Mutating a nanobody against acylphosphatase from Candidatus Woesearchaeota

Target sequence: MKAVRLKVSGKVQGVFYREETRQKAAKLGLAGYAENKRDGTVEVLACGDEAKAKQLIEFCKVGPLLAKVDKVDVEYIDVPDDEYEGFWVKG

Starting nanobody, numbered sequentially rather than by an antibody scheme: EVQLVESGGGLVQPGGSLRLSCAASGSISNFNTSAWYRQAPGKGRELVAGISSGGGTAYADSVKGRFTISRDNAKNTLYLQMNSLRPEDTAVYYCAFSYISVDVPGYIIYWGQGTLVTVSS

Predicted starting complex, target first:
Amino acid sequence: MKAVRLKVSGKVQGVFYREETRQKAAKLGLAGYAENKRDGTVEVLACGDEAKAKQLIEFCKVGPLLAKVDKVDVEYIDVPDDEYEGFWVKG
Amino acid sequence: EVQLVESGGGLVQPGGSLRLSCAASGSISNFNTSAWYRQAPGKGRELVAGISSGGGTAYADSVKGRFTISRDNAKNTLYLQMNSLRPEDTAVYYCAFSYISVDVPGYIIYWGQGTLVTVSS
């Protein structure tokens, strides 16, 4: 199944980024996760409908009201069909 | 369409307090994030404080410990309690409310008209 993996840079930790990304992804019917990384970035993996995944990419480029998104690196990948169920916040 | 009306601004002496209110009108739904911003003359708009739908708060370093953001969901009103005011807090204060929607790629953001806070001796 097709997926996108995002690396989100900027003031993106401690600003509700992962939780608001989870909420958007849930409304779009996407599975995957949002994870804070030690380098200060957020990793987002989303799988599901391609048009919905593109909407999530645009959401991540804007970011939450409290965030300042500097860059979003996008990688299109394939994942096993049953790899993810639901969308989760990871630490 | 949602309209936001700020109130509670005014002139206050250093060390004083003000409470700002931002009432939402029109169609009402849960906001994902609500925030106060301010803009001083000759400066860009800056974040002051924010509150998430889950109740988590964030503050600019310059106001932490002095300002408290809160929300009354029954009244659709956002508050900013400002204590220990300083001349550098002088600005027009704006509320902003955001929704997470599937109808647009990003957020739907509504801004208020602003309320002036002046801190002067």

All structures and binding outcomes below are computed predictions, and none has been measured.

1. Q: What does Ser101Tyr, in the nanobody's CDR3, do to the predicted strength of the complex?

A: Nothing notable, so the starting design remains the parent sequence. Residue 101 hydrogen-bonds to the target's Lys24 through its backbone, which tyrosine can do as well as serine. Binder Thr33 gains packing against target Phe16, and binder Tyr107 against target Leu65, without evident benefit.

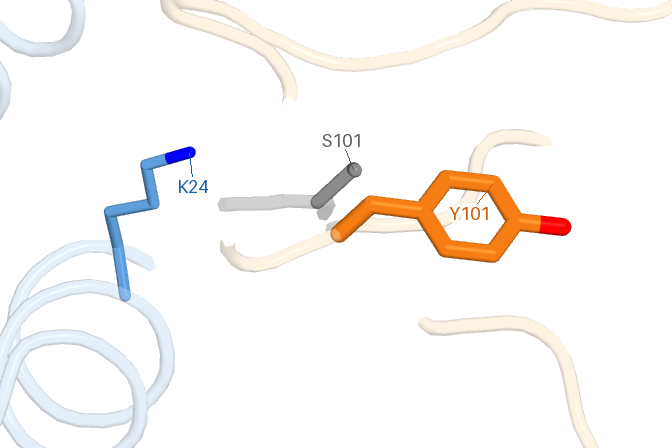
Ser101Tyr beside target Lys24, with the old side chain in gray, the new one in orange and the target in blue. In every panel, a dashed line is a polar contact in that particular model; the text follows the consensus of the predictions, so the two can differ.

2. Q: Is the Ile51Val/Ser101Tyr variant predicted to bind the target more strongly?

A: No, its predicted binding is comparable, and neither mutation is kept. Position 51 in CDR2 only grazes the target's Phe16 with either side chain, and Tyr101 retains the backbone bond to target Lys24. Binder Thr33 again meets Phe16, while binder Tyr107 loses its hydrogen bond and packing with target Glu20.

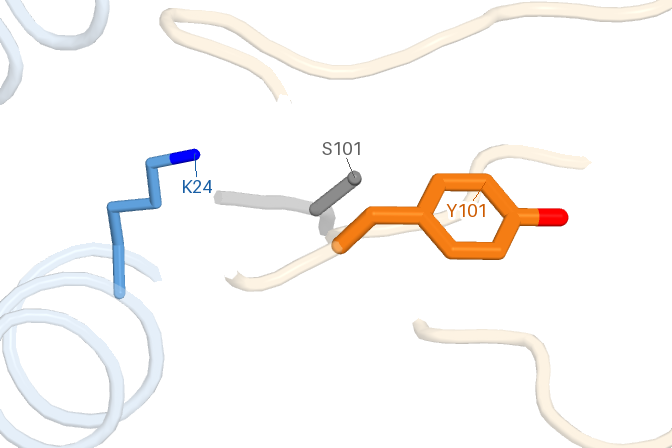
The Ser101Tyr mutation of this pair, shown with target Lys24.

3. Q: Where does the Gly106Asn variant land relative to the parent sequence?

A: On par in the predictions, so glycine stays. This CDR3 glycine lies at the fringe of the target's Lys24, Phe59 and Val62. Asparagine reaches Val62 and rests against it, but the backbone hydrogen bond between binder Pro105 and target Phe59 disappears. The gain and the loss may cancel.

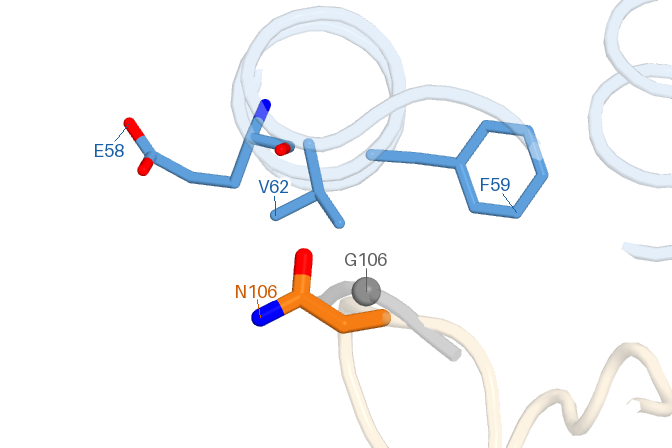
Gly106Asn with target Glu58, Phe59 and Val62.

4. Q: Would the Gly106Leu variant be expected to outcompete the parent sequence for the target?

A: Plausibly not; the models look evenly matched, and the parent is unchanged. Leucine gives the target's Val62 a hydrophobic partner, yet binder Pro105 again loses its bond to target Phe59. Binder Ile100 also trades its packing against target Lys27 for a backbone hydrogen bond.

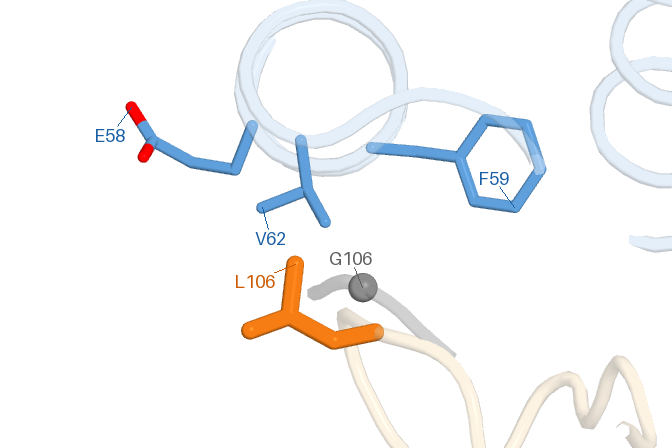
Gly106Leu alongside target Glu58, Phe59 and Val62.

5. Q: Claim: the Tyr107Asn variant and the parent sequence are predicted to bind about equally. True or false?

A: False; the variant is predicted to bind better and becomes the parent sequence. The CDR3 tyrosine hydrogen-bonds to the target's Glu20 and lies against its Glu20, Phe59, Gly63 and Pro64. Asparagine keeps only the hydrogen bond. Binder Thr33 shifts its packing from target Leu65 to Phe16, and binder Ile100 leaves target Phe59. A compact amide may satisfy the carboxylate without the need to fit a bulky ring.

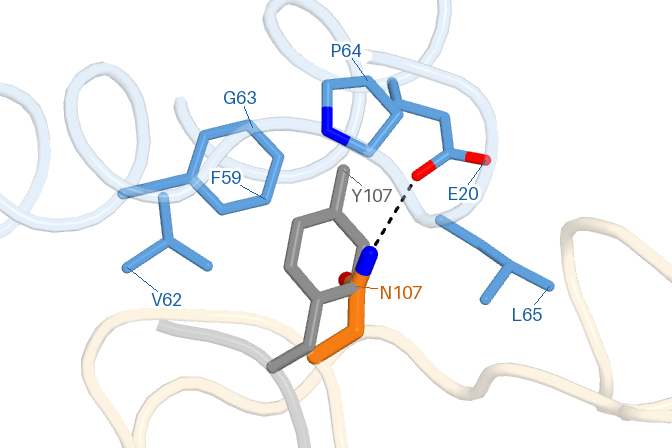
Tyr107Asn among target Glu20, Phe59, Val62, Gly63, Pro64 and Leu65.

6. Q: What does Ser52Thr do to the modelled strength of the complex?

A: It weakens the modelled complex, so serine stays. Both residues at this CDR2 position rest against the target's Phe16. With threonine, binder Thr33 leaves Phe16 for target Leu66, while binder Ala58 gains contact with Phe16. The extra methyl group may disturb how the nanobody fits around that ring.

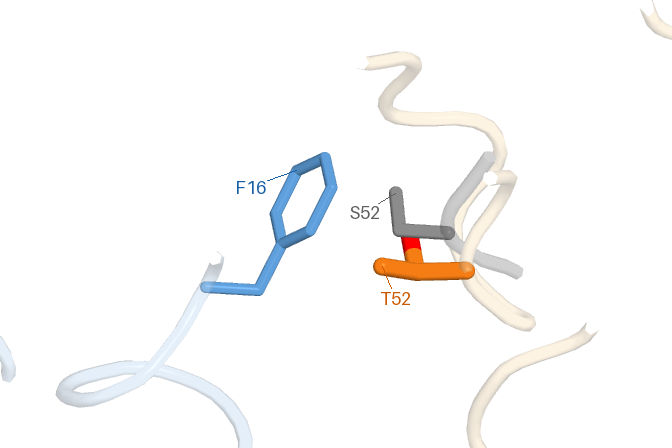
Ser52Thr next to target Phe16.

7. Q: Is the Gly50Ala/Gly106Val variant predicted to bind the target more strongly?

A: Yes, its predicted binding is stronger, and both mutations join Tyr107Asn in the parent sequence. Each glycine makes only marginal contact, whereas Ala50 in CDR2 meets the target's Leu66 and Val106 in CDR3 meets its Val62. New hydrogen bonds link binder Ser53 to target Gln23 and the binder's Pro105 backbone to target Lys24. Binder Tyr37 loses its bond to the target's Leu65 backbone, and binder Val102 parts from target Leu28. Added hydrophobic contact may help, but this variant alone cannot show which mutation is responsible.

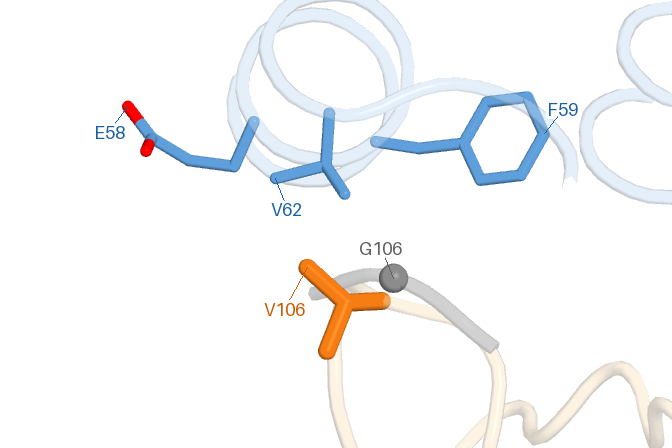
The Gly106Val mutation of this pair, with target Glu58, Phe59 and Val62.

8. Q: Where does the Ser101Arg variant land relative to the parent sequence?

A: Far below it in the predictions, and it is dropped. Arginine keeps the backbone bond to the target's Lys24, but binder Pro105 loses its own bond to that lysine, while binder Ala58 picks up target Phe16. A long side chain may unsettle the loop around Lys24, and a positive charge could be unwelcome there. The tolerated Ser101Tyr belongs to a background with no Pro105 bond to Lys24 to lose.

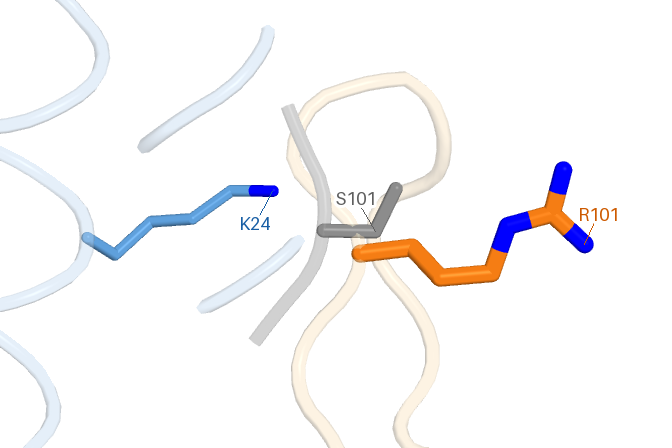
Ser101Arg shown with target Lys24.

9. Q: Would the Gly56Ser variant be expected to outcompete the parent sequence?

A: Plausibly not; they are predicted to be evenly matched, and glycine remains. Serine turns this CDR2 position's glancing approach to the target's Phe16 into packing, with no other contact changed. That small addition seems to count for little.

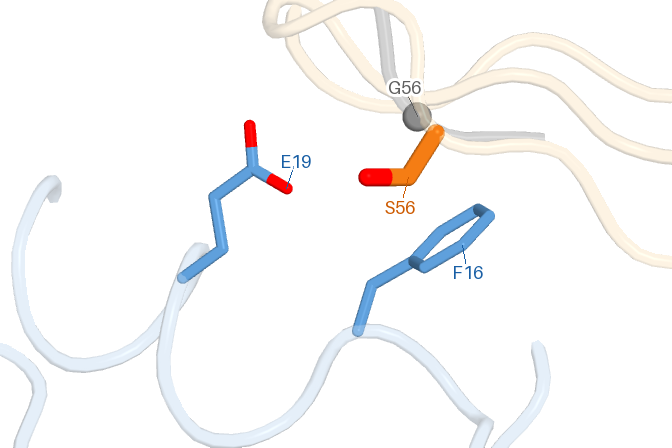
Gly56Ser near target Phe16 and Glu19.

10. Q: Claim: the Thr57Ser variant and the parent sequence have about the same predicted affinity. True or false?

A: False; the variant is predicted to bind worse and is set aside. Either residue at this CDR2 position merely brushes the target's Phe16, so the contacts do not explain the loss. Threonine's branched side chain might help support the local backbone shape.

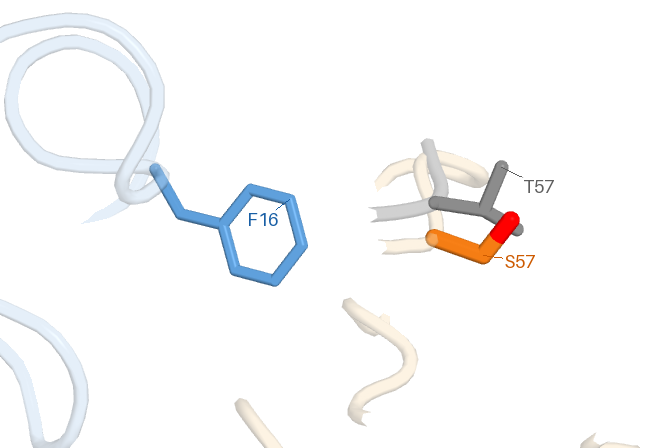
Thr57Ser with target Phe16.

11. Q: What does Gly56Leu do to the computed strength of the complex?

A: The computed strength hardly moves, and the parent sequence stands. Leucine settles against the target's Phe16, which glycine scarcely reaches, and binder Ala58 joins it there. Since serine is also neutral, extra packing from position 56 appears dispensable, whether the side chain is polar or hydrophobic.

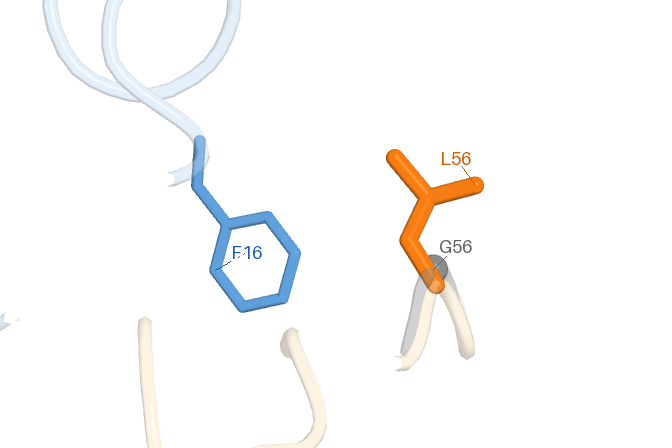
Gly56Leu beside target Phe16.

12. Q: Is the Ala50Gly variant predicted to bind the target more strongly?

A: Yes, stronger binding is predicted, and this reversion becomes the parent sequence. Glycine gives up alanine's packing against the target's Leu66, and binder Ser53 loses its bond to target Gln23. In return, the nanobody's framework Tyr37 recovers its hydrogen bond to the target's Leu65 backbone, which the methyl group may have hindered. This sequence differs from variant 5 only by Gly106Val, so the valine emerges as the useful half of variant 7.

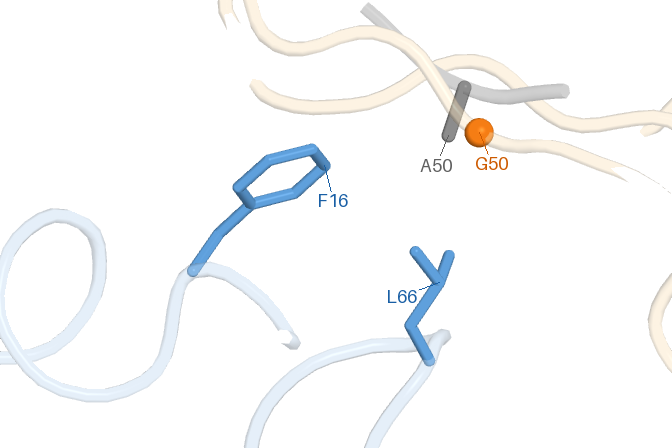
Ala50Gly with target Phe16 and Leu66.

13. Q: Where does the Ile100Glu/Ser101His variant land relative to the parent sequence?

A: Below it in the predictions, so neither CDR3 mutation is kept. Isoleucine lies along the target's Gln23, Lys24 and Lys27. Glutamate forms salt bridges with those lysines but packs only against Lys27, and histidine loses position 101's backbone bond to Lys24 without finding a lasting replacement. Binder Val102 also leaves Lys27, while binder Thr33 and Ala96 gain contact with target Leu65. Charge pairing may not repay the lost packing and hydrogen bonding, although the effects of the two mutations cannot be separated.

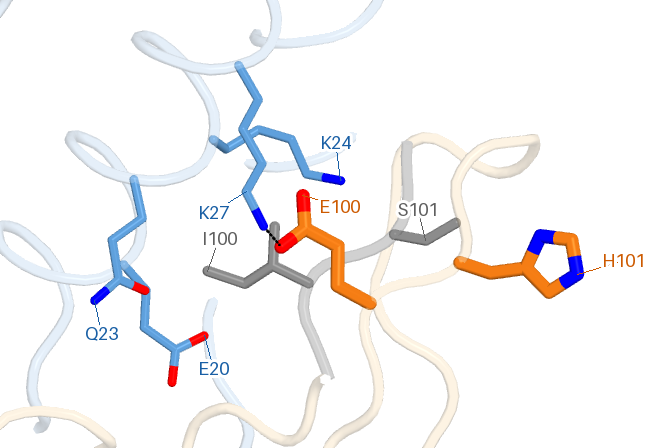
Ile100Glu/Ser101His with target Glu20, Gln23, Lys24 and Lys27.

14. Q: Would the Ser101Trp variant be expected to outcompete the parent sequence?

A: No, it is predicted to lose by a wide margin, and serine stays. Tryptophan preserves the backbone bond to the target's Lys24, and binder Ser53 regains its bond to target Gln23. As with arginine, however, binder Pro105 loses its bond to Lys24. Tryptophan is uncharged, which suggests that bulk disturbing this loop arrangement is the shared problem.

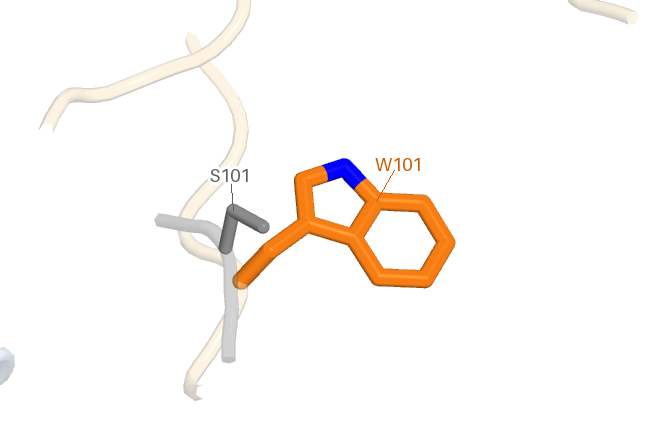
Ser101Trp, with no target residue near enough to be drawn.

15. Q: Claim: the Thr57Ile variant and the parent sequence are predicted to bind about equally. True or false?

A: True, they are about equal in the predictions, and threonine is retained. Isoleucine, like threonine, only skims the target's Phe16. Both branch at the beta carbon and serine does not, so shape may matter more here than a hydroxyl group.

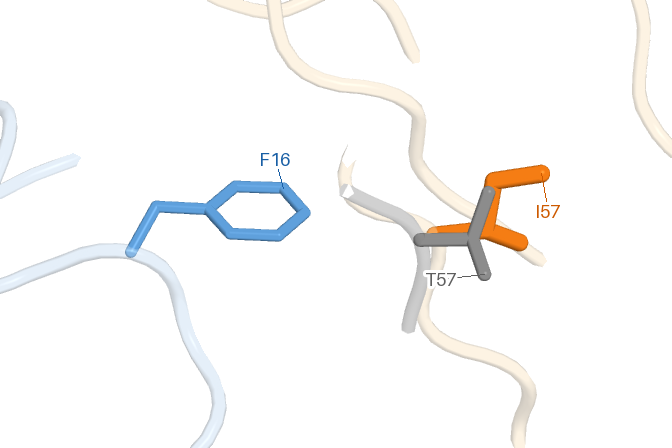
Thr57Ile near target Phe16.

16. Q: What does Ile109Val do to the predicted strength of the complex?

A: No notable change is predicted, and isoleucine stays. Either side chain at this CDR3 position sits against the target's Leu65. Valine is smaller by one carbon but apparently supplies enough hydrophobic surface.

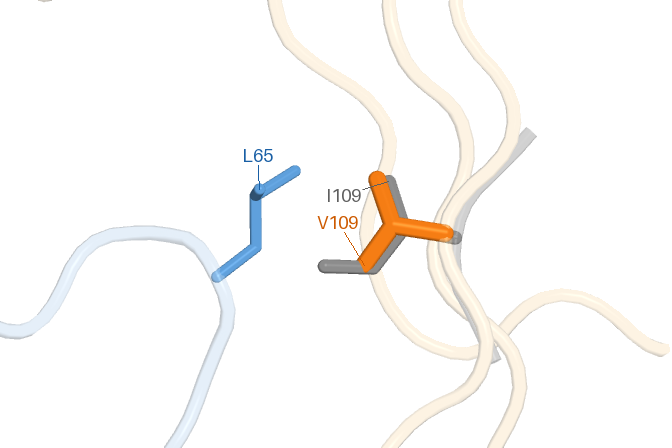
Ile109Val against target Leu65.

17. Q: Is the Ile51Leu variant predicted to bind the target more strongly?

A: No, its predicted binding is comparable, and the parent sequence stands. Both isomers make only faint contact with the target's Phe16. Together with the valine in variant 2, this suggests that position 51 accepts various aliphatic side chains.

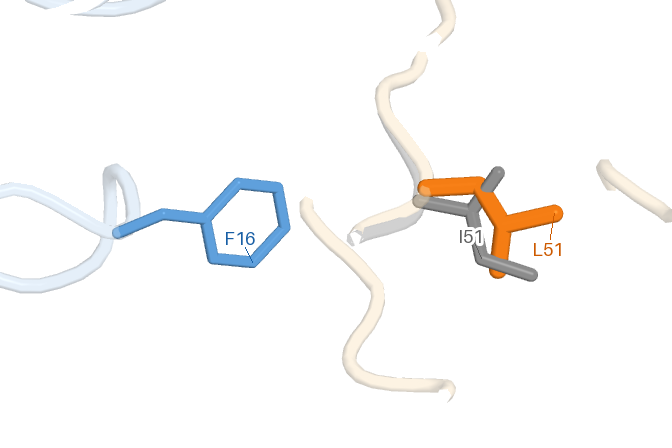
Ile51Leu shown with target Phe16.

The best design overall is variant 12, which carries Gly106Val/Tyr107Asn: EVQLVESGGGLVQPGGSLRLSCAASGSISNFNTSAWYRQAPGKGRELVAGISSGGGTAYADSVKGRFTISRDNAKNTLYLQMNSLRPEDTAVYYCAFSYISVDVPVNIIYWGQGTLVTVSS

It is predicted to bind far better than the starting nanobody, with moderate confidence in the modelled interface.

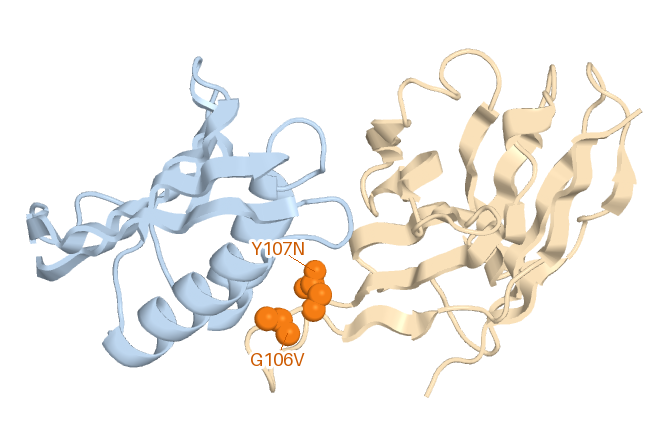
The whole final complex, with the target in pale blue, the nanobody in pale orange and the side chains of Gly106Val/Tyr107Asn as orange spheres.

Against this target, the predictions favor a CDR3 with a compact hydrogen-bonding asparagine at 107 for the target's Glu20 and a valine at 106 for its Val62. Reaching Val62 may not suffice, since asparagine and leucine do so without benefit in the Tyr107 background. Hydrophobic Ile100 and Val102 of the binder lie along the target helix spanning Gln23 to Lys27. The backbones of binder Ser101, Val104 and Pro105 hold target Lys24, and Pro105 also rests against target Glu58.

On the target's loops, Leu65 is met by binder Tyr37, Ser98 and an aliphatic residue at 109, and Leu66 by binder Leu47. Glycine is favored over alanine at binder position 50, perhaps because it lets Tyr37 bond to the target backbone. The binder's small Thr33 and Ser52 contact target Phe16, with Thr33 also hydrogen-bonding to target Glu20.

The predictions argue against arginine or tryptophan at binder position 101, the Ile100Glu/Ser101His pair, threonine at 52 and serine at 57, and they give no reward for extra packing from 56. They favor modest side chains that preserve the backbone hydrogen bonds around the target's Lys24 and Leu65.